# Design review: a minibinder against Intracellular protease 1

The target is Intracellular protease 1, also written Intracellular protease I.

Target sequence: MAGKIAILLDDGFEDLEFFYPYFRVQEDNFEPVVLGVEPKLAKGKNGLYFQITETLAKHKPEEFVGLYIPGGHAPDRLRRFDEVKEFVSAFYKLGRPIGTICHGPQVLISAKVVEGVTMTSVSAIKDDLENAGAIWVNQPVVVDKNIVSSRVPDDLPFNLPALLALLPK

Starting binder sequence: MKIRLGDKLIEVDIEVDGEKVEEEIRKIAEELWKVFRKNNERIRSPQSILLMILHEHYPDYDLIVLSPNKFRLVKKQ

Co-folded model of the target and the binder:
Amino acid sequence: MAGKIAILLDDGFEDLEFFYPYFRVQEDNFEPVVLGVEPKLAKGKNGLYFQITETLAKHKPEEFVGLYIPGGHAPDRLRRFDEVKEFVSAFYKLGRPIGTICHGPQVLISAKVVEGVTMTSVSAIKDDLENAGAIWVNQPVVVDKNIVSSRVPDDLPFNLPALLALLPK
Amino acid sequence: MKIRLGDKLIEVDIEVDGEKVEEEIRKIAEELWKVFRKNNERIRSPQSILLMILHEHYPDYDLIVLSPNKFRLVKKQ
Repeated sequence: MAGKIAILLDDGFEDLEFFYPYFRVQEDNFEPVVLGVEPKLAKGKNGLYFQITETLAKHKPEEFVGLYIPGGHAPDRLRRFDEVKEFVSAFYKLGRPIGTICHGPQVLISAKVVEGVTMTSVSAIKDDLENAGAIWVNQPVVVDKNIVSSRVPDDLPFNLPALLALLPK
Repeated sequence: MKIRLGDKLIEVDIEVDGEKVEEEIRKIAEELWKVFRKNNERIRSPQSILLMILHEHYPDYDLIVLSPNKFRLVKKQ
């Protein structure tokens, strides 16, 4: 009823950083739609599985009121595909909320949408973000423009409420 | 099936090797909820806690999420 939220996913996703947002957005009546490059049984880095049945190729960014990019190893797999970069760049241009965490900002870097944005991430990619033109800060959650970013699974309770507050109701 | 997790009642379809084992899963989830909730106090989603409970109590199975309210436990090979 409140709208669809696209969640990008591939193998090696951080289990909590995916499943927490996946279930949490439903509590505010949003429909999570998990999008991969291809259908596959995706394995999380901590052993949980998600069956990806929807693909980026079959959806347009305009269908979604929000976008979420979990961390883990999945962002490094996703960021390589032109269709992922194009989807994310097009979604960003809509001005709609984007939530991300941990390594998830790798996808935003590759889509070239972080210049001038104040944001955070797992510390391992601080230099990557800064070299791409972002302003990195060490906070549990950072909201700048339409981008909501966080660092690690313990930050999820700050990350999701901030994202949900930007979504239409 | 319906499972009471704290003050929330969730409806979920959980299959073990293609069977629905409602009473056993409900009992395990309700029994372990407080412990898992306390150990994961920053996690607010009851389904996330349920996944953690199932993952720990069915170690010989792969836990597969098909949709927000449909899970499957498949025996590991």

All structures here are predicted, and every change in binding is a computational model's judgment of those structures, not a measurement.

## 1. S45A

The S45A mutant outperforms the starting design in silico by a wide margin. Ser45, in a binder loop, rests against target Tyr20 alone. Ala45 keeps that contact, adds target Phe23 and Arg24, and hydrogen-bonds through its backbone to target Glu27.

The loop's other contacts shift too. Binder Arg44 gains a salt bridge to target Glu27 and lies against the like-charged target Arg24, while binder Arg42 and Ile43 leave target Pro157 and Tyr20, respectively. Removing the hydroxyl probably lets the loop settle closer to the target helix. S45A is carried forward as the current lead.

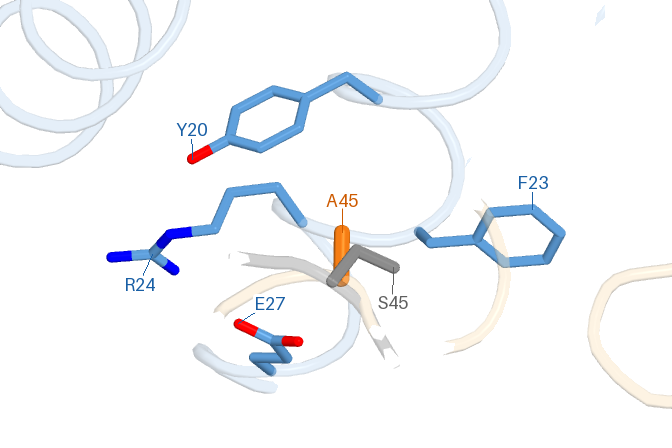
S45A beside target Tyr20, Phe23, Arg24 and Glu27, with the old side chain in gray, the new one in orange and target residues in blue. Throughout, dashed lines are the polar contacts of just the one model drawn; only those that persist from model to model count as bonds in the text.

## 2. L63Q and F71V

Together, L63Q and F71V are strongly disfavored by the calculation relative to the current lead. In the binder's third strand, Gln63 retains leucine's contact with target Leu48 and its backbone pairing with target Tyr49. In the fourth strand, Val71 loses the contact that Phe71 makes with target Phe23. Binder Met52 picks up target Leu48, but this does not compensate. Either the polar amide beside a leucine or the missing aromatic ring could be responsible.

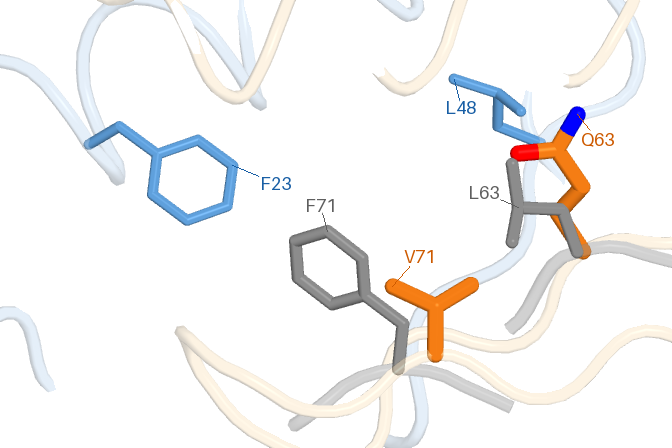
L63Q and F71V with target Phe23 and Leu48.

## 3. M52L

M52L comes out about level with the current lead in silico. Met52, in the binder's second helix, touches target Leu16, and leucine does the same. The site appears to accept either of these similarly sized hydrophobic side chains. With no clear gain, Met52 stays.

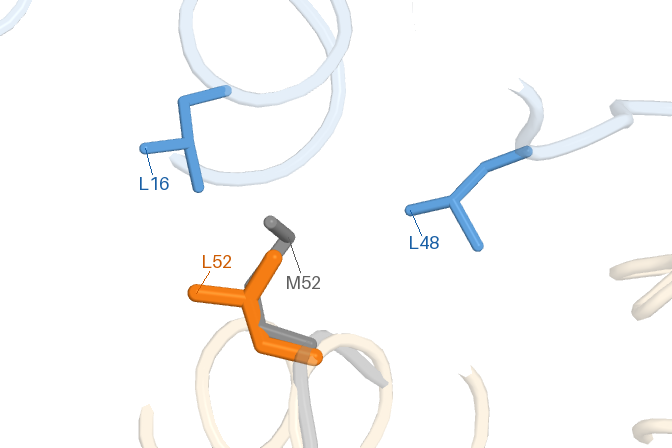
M52L near target Leu16 and Leu48.

## 4. A45V and V65A

The mutant carrying A45V and V65A falls far below the current lead in the calculation. The model cannot place it reliably, so its contacts are unknown. In the lead, Ala45 sits against target Tyr20, Phe23 and Arg24, while Val65, in the third strand, meets target Phe19 and Phe50. A branched side chain may crowd the first site, and alanine may leave a gap at the second, but the two effects cannot be separated.

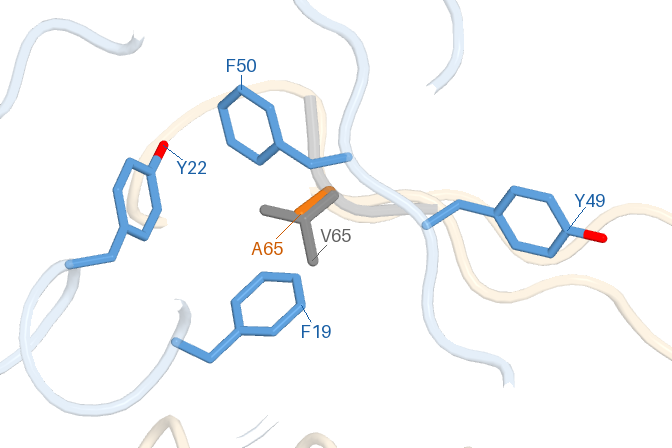
V65A among target Phe19, Tyr22, Tyr49 and Phe50.

## 5. A45S and Q47R

Combining A45S with Q47R leaves the computed standing essentially unchanged. Arg47, in the binder's second helix, lies against target Phe23 as glutamine does. Ser45 keeps target Tyr20 and hydrogen-bonds to target Glu27, but gives up target Phe23 and Arg24. Binder Arg44 disengages from target Arg24 and Glu27, and binder Ile43 returns to target Tyr20.

Since A45S alone would restore the much less favored starting design, Q47R seems to compensate in this setting, although its own contacts do not show how. Neither mutation is kept.

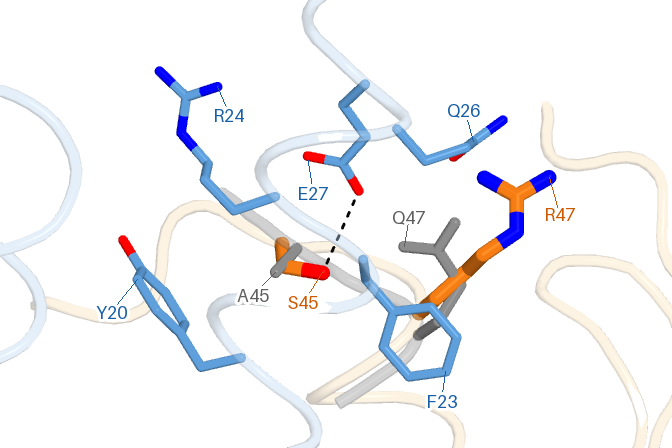
A45S and Q47R with target Tyr20, Phe23, Arg24, Gln26 and Glu27.

## 6. L51Y

L51Y sharply underperforms the current lead in silico. Leu51 extends from the binder's second helix onto target Phe19 and Phe23, and with tyrosine there the model finds no dependable binding arrangement. Aromatic neighbors do not guarantee room for another ring. Tyrosine is probably too bulky here, and its hydroxyl may be buried without a partner.

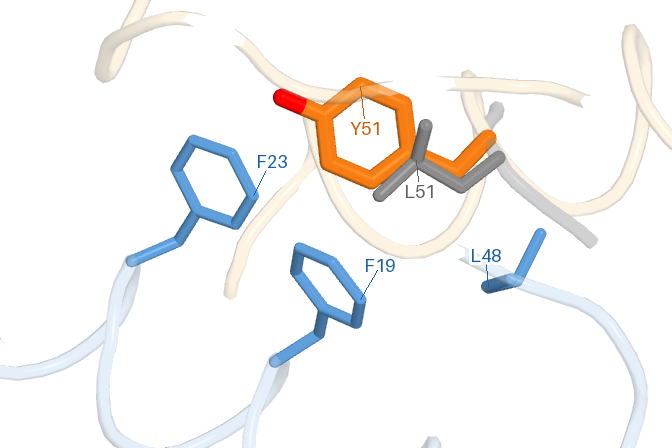
L51Y beside target Phe19, Phe23 and Leu48.

## 7. L63Y and F71Y

The calculation heavily disfavors L63Y paired with F71Y. In the current lead, Leu63 contacts target Leu48 and Phe71 contacts target Phe23, but the mutant's placement is too uncertain for a comparison. Both mutations bring a hydroxyl to a hydrophobic contact, and L63Y also adds considerable bulk. Either could disturb the fit.

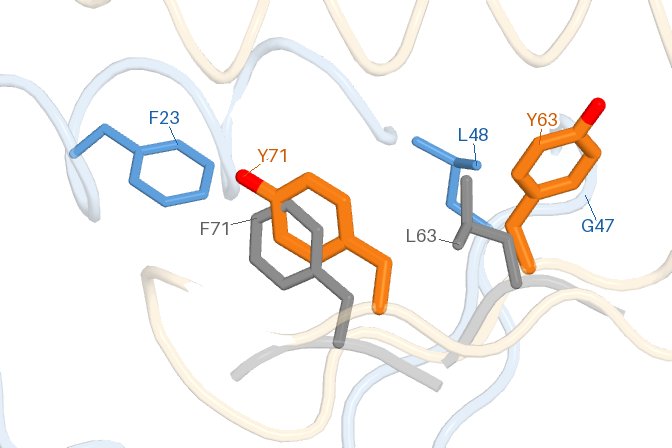
L63Y and F71Y with target Phe23, Gly47 and Leu48.

## 8. S48V and L51P

With S48V and L51P, the binder greatly underperforms the current lead in silico. Both positions lie in its second helix. Ser48 only grazes target Phe19, Tyr20 and Phe23, whereas Val48 sits firmly against them. Pro51 keeps target Phe23 but loses leucine's contact with target Phe19.

Elsewhere, target Glu27 trades its bonds to binder Arg44 and Ala45 for a salt bridge with binder Lys8, and binder Ile43 regains target Tyr20. Proline lacks the backbone NH that a helix uses for hydrogen bonding, making it the likelier culprit, though it is not tested alone.

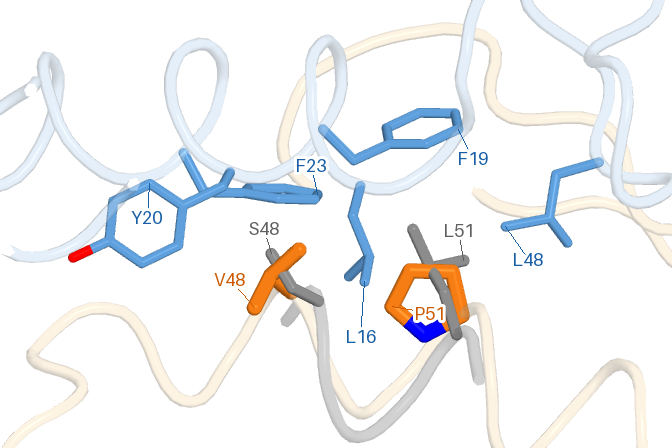
S48V and L51P with target Leu16, Phe19, Tyr20, Phe23 and Leu48.

## 9. Q47Y and L51F

Q47Y with L51F is disfavored by a large computed margin. The current lead sets both Gln47 and Leu51 against target Phe23, with Leu51 also reaching target Phe19. No trustworthy complex emerges for the mutant. Two new rings a helical turn apart may overfill this surface. That would agree with L51Y, but Q47Y could contribute as much as L51F.

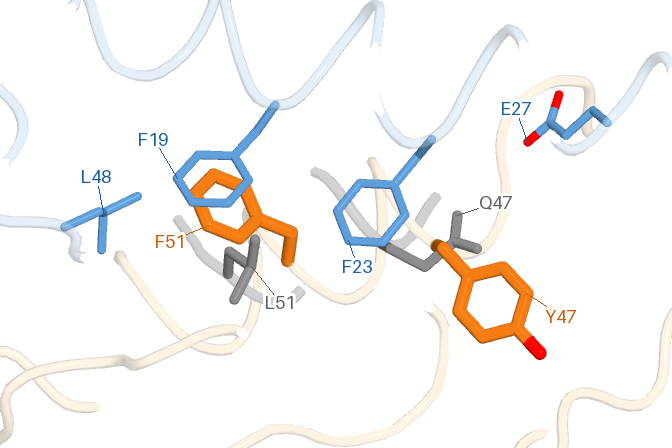
Q47Y and L51F near target Phe19, Phe23, Glu27 and Leu48.

## 10. I64R

I64R underperforms the current lead in silico. Ile64, in the binder's third strand, lies against target Leu41 and Tyr49, and arginine keeps the same partners, so the contacts alone do not explain the drop. A beta-branched hydrophobic residue may support the strand and cover this patch better than a flexible, charged one.

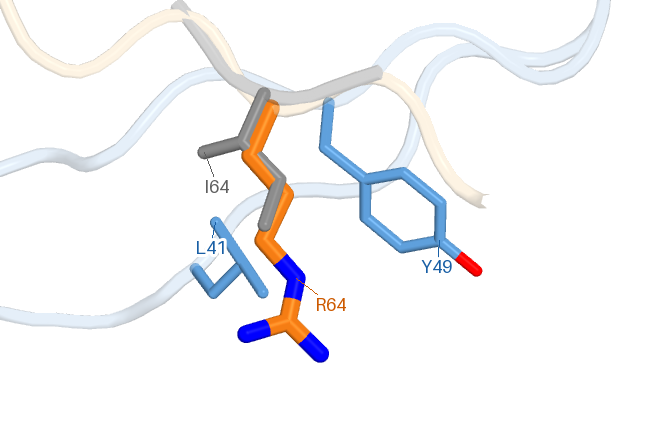
I64R next to target Leu41 and Tyr49.

## 11. R44E and L51F

The R44E and L51F mutant fares far worse than the current lead in the calculation. Its position on the target is unresolved. In the lead, Arg44 touches target Tyr20 and Arg24 and forms a salt bridge with target Glu27. Glutamate could repel that acidic partner, though it might also attract target Arg24. L51F again enlarges the side chain facing target Phe19 and Phe23, so the loss cannot be assigned to the charge reversal.

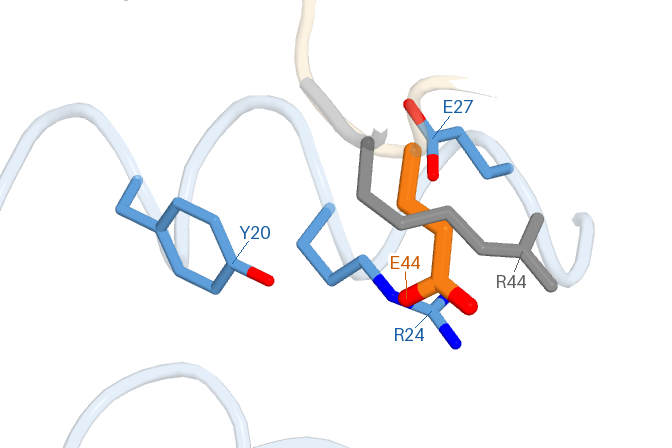
R44E laid onto the earlier design's pose, with target Tyr20, Arg24 and Glu27.

## 12. L63R

On its own, L63R is strongly disfavored by the calculation. In the current lead, Leu63 covers target Leu48 and pairs through its backbone with target Tyr49. The arginine mutant yields no reliable docked structure. A plausible reason is the cost of stripping water from a charged group at a hydrophobic site, just where the binder and target strands join.

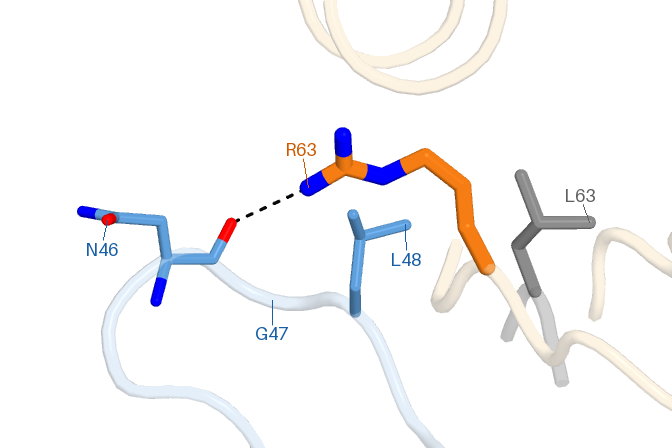
L63R beside target Asn46, Gly47 and Leu48.

## 13. R44A

The calculation finds little to choose between R44A and the current lead. Ala44 still touches target Tyr20, but the salt bridge to target Glu27 is gone, as is the close approach to target Arg24. Losing an attraction and a repulsion together may roughly cancel, or the salt bridge may simply contribute little. Arg44 remains in the lead.

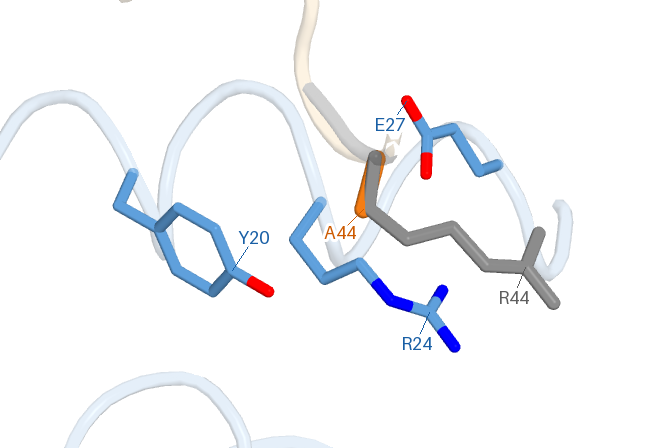
R44A with target Tyr20, Arg24 and Glu27.

## 14. I64H and V65T

I64H combined with V65T underperforms the current lead by a wide margin in silico. His64 keeps isoleucine's contacts with target Leu41 and Tyr49. Thr65, like valine, meets target Phe19 and Phe50 and makes backbone hydrogen bonds to target Tyr49 and Gln51.

The unchanged partners offer no explanation, but both new side chains are more polar. Threonine has nearly the shape of valine, yet brings a hydroxyl toward the phenyl rings. Poorer hydrophobic burial at either position could account for the result.

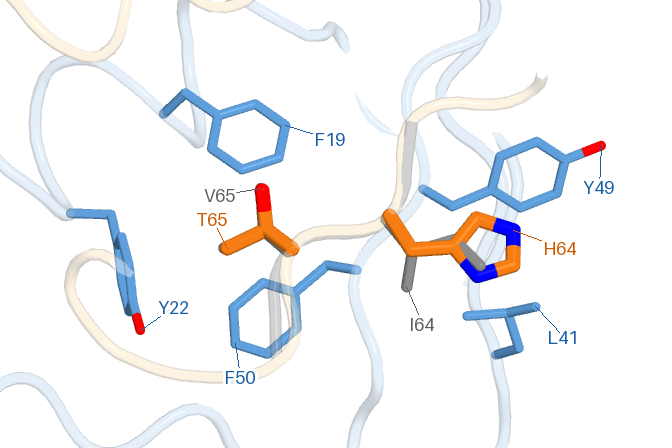
I64H and V65T among target Phe19, Tyr22, Leu41, Tyr49 and Phe50.

## 15. Q47R and L63Y

Q47R plus L63Y is heavily disfavored in silico against the current lead. Arg47 preserves the contact with target Phe23, and Tyr63 preserves both the contact with target Leu48 and the backbone bond to target Tyr49, so no lost interaction accounts for it. Suspicion leans toward L63Y, because Q47R is tolerated in mutant 5 and every mutant that replaces Leu63 does poorly, but this pair does not isolate it.

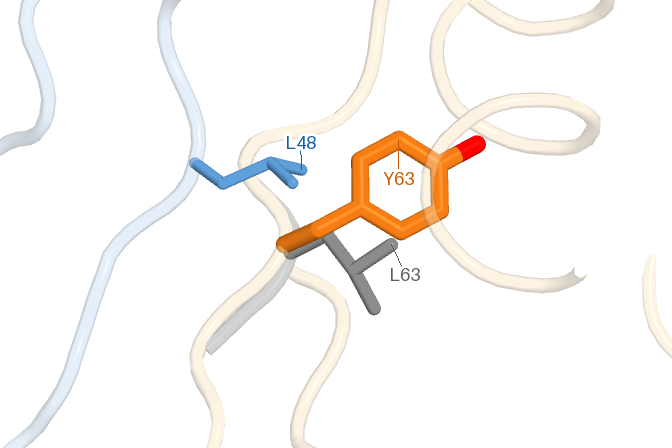
L63Y next to target Leu48.

## 16. S48Y

The S48Y mutant underperforms the current lead in the calculation. Where Ser48 lightly brushes target Phe19, Tyr20 and Phe23, tyrosine presses against them and reaches target Leu16 as well. The added contact brings no predicted benefit, perhaps because fitting so large a ring between the helices strains the surrounding interface.

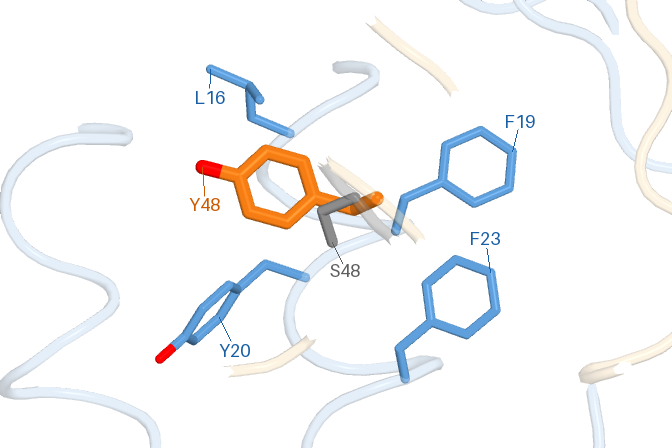
S48Y with target Leu16, Phe19, Tyr20 and Phe23.

## 17. R42K and I43L

The R42K and I43L mutant outperforms the current lead in silico. Neither of these binder loop positions holds a persistent contact with the target, before or after the change, so direct contacts do not explain the gain. An effect on the shape of the loop that presents Arg44 and Ala45 is possible, and neither mutation can be credited separately. Both join S45A in the current lead.

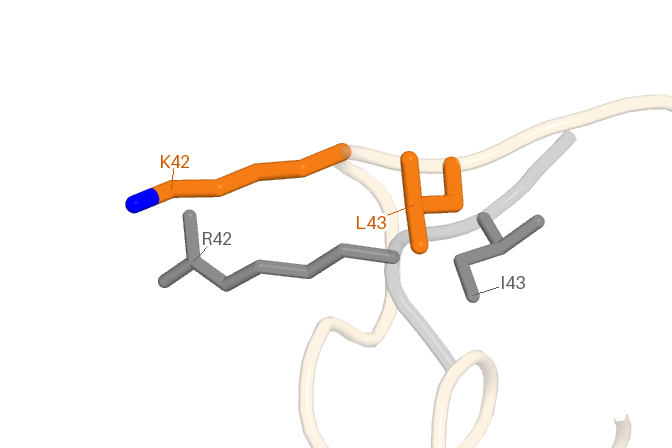
R42K and I43L, with no target residue close enough to be drawn.

## 18. R44K and A45S

R44K together with A45S is strongly disfavored by the calculation relative to the updated lead. There, Arg44 forms a salt bridge with target Glu27, and Ala45 nestles against target Tyr20, Phe23 and Arg24. In the mutant, Lys44 only skims target Tyr20, and Ser45 has just faint contact with target Tyr20, Phe23 and Glu27. Binder Ser48 also loses its contact with target Phe19.

The loop appears to loosen. This fits the advantage of alanine over serine in mutant 1, although R44K may share responsibility. Neither mutation is kept.

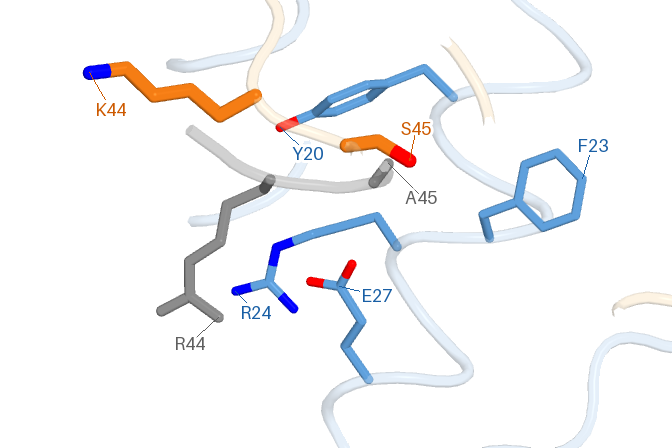
R44K and A45S beside target Tyr20, Phe23, Arg24 and Glu27.

## The final design and what the predictions favor

The best design overall is mutant 17, which carries R42K, I43L and S45A and far outperforms the starting design in silico. Its interface is predicted with confidence.

Final binder sequence: MKIRLGDKLIEVDIEVDGEKVEEEIRKIAEELWKVFRKNNEKLRAPQSILLMILHEHYPDYDLIVLSPNKFRLVKKQ

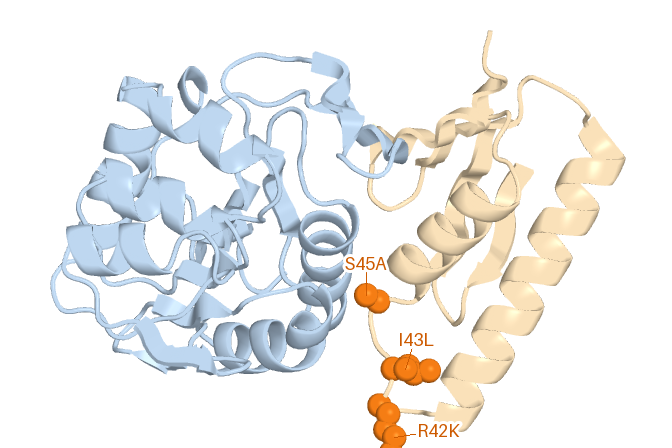
The whole final complex, with the target in pale blue, the binder in pale orange and side chains that differ from the start as orange spheres.

The predictions favor a binder that covers the hydrophobic surface around target Phe19, Phe23, Leu48 and Phe50 while pairing a strand with the backbone of target Tyr49 and Gln51. On that binder strand, the preferred side chains are aliphatic: Leu63, Ile64 and Val65. Arginine is disfavored at 64 and strongly so at 63, and double mutants that make this stretch more polar fare poorly even when the backbone pairing survives.

In the binder's second helix, fit seems to matter more than added bulk. Leucine is favored at 51, where every mutant containing an aromatic residue or proline falls far behind. Small serine is preferred to tyrosine at 48, while 52 accepts methionine or leucine, and 47 tolerates arginine in at least one setting. Binder Phe71 is best left against target Phe23, although it is changed only alongside Leu63. Binder His55, Asp62, Leu66 and Pro68 also contact the target, but their preferences are untested.

In the binder loop, the calculation favors alanine at 45, close against target Tyr20, Phe23 and Arg24, with its backbone bonded to target Glu27. The salt bridge from binder Arg44 appears dispensable, and Lys42 with Leu43 is favored as a pair without steady target contact. Overall, the predictions favor a small residue where the loop meets the target helix and snug hydrophobic side chains in the core of the interface, with no added charge, polarity or large rings in that core.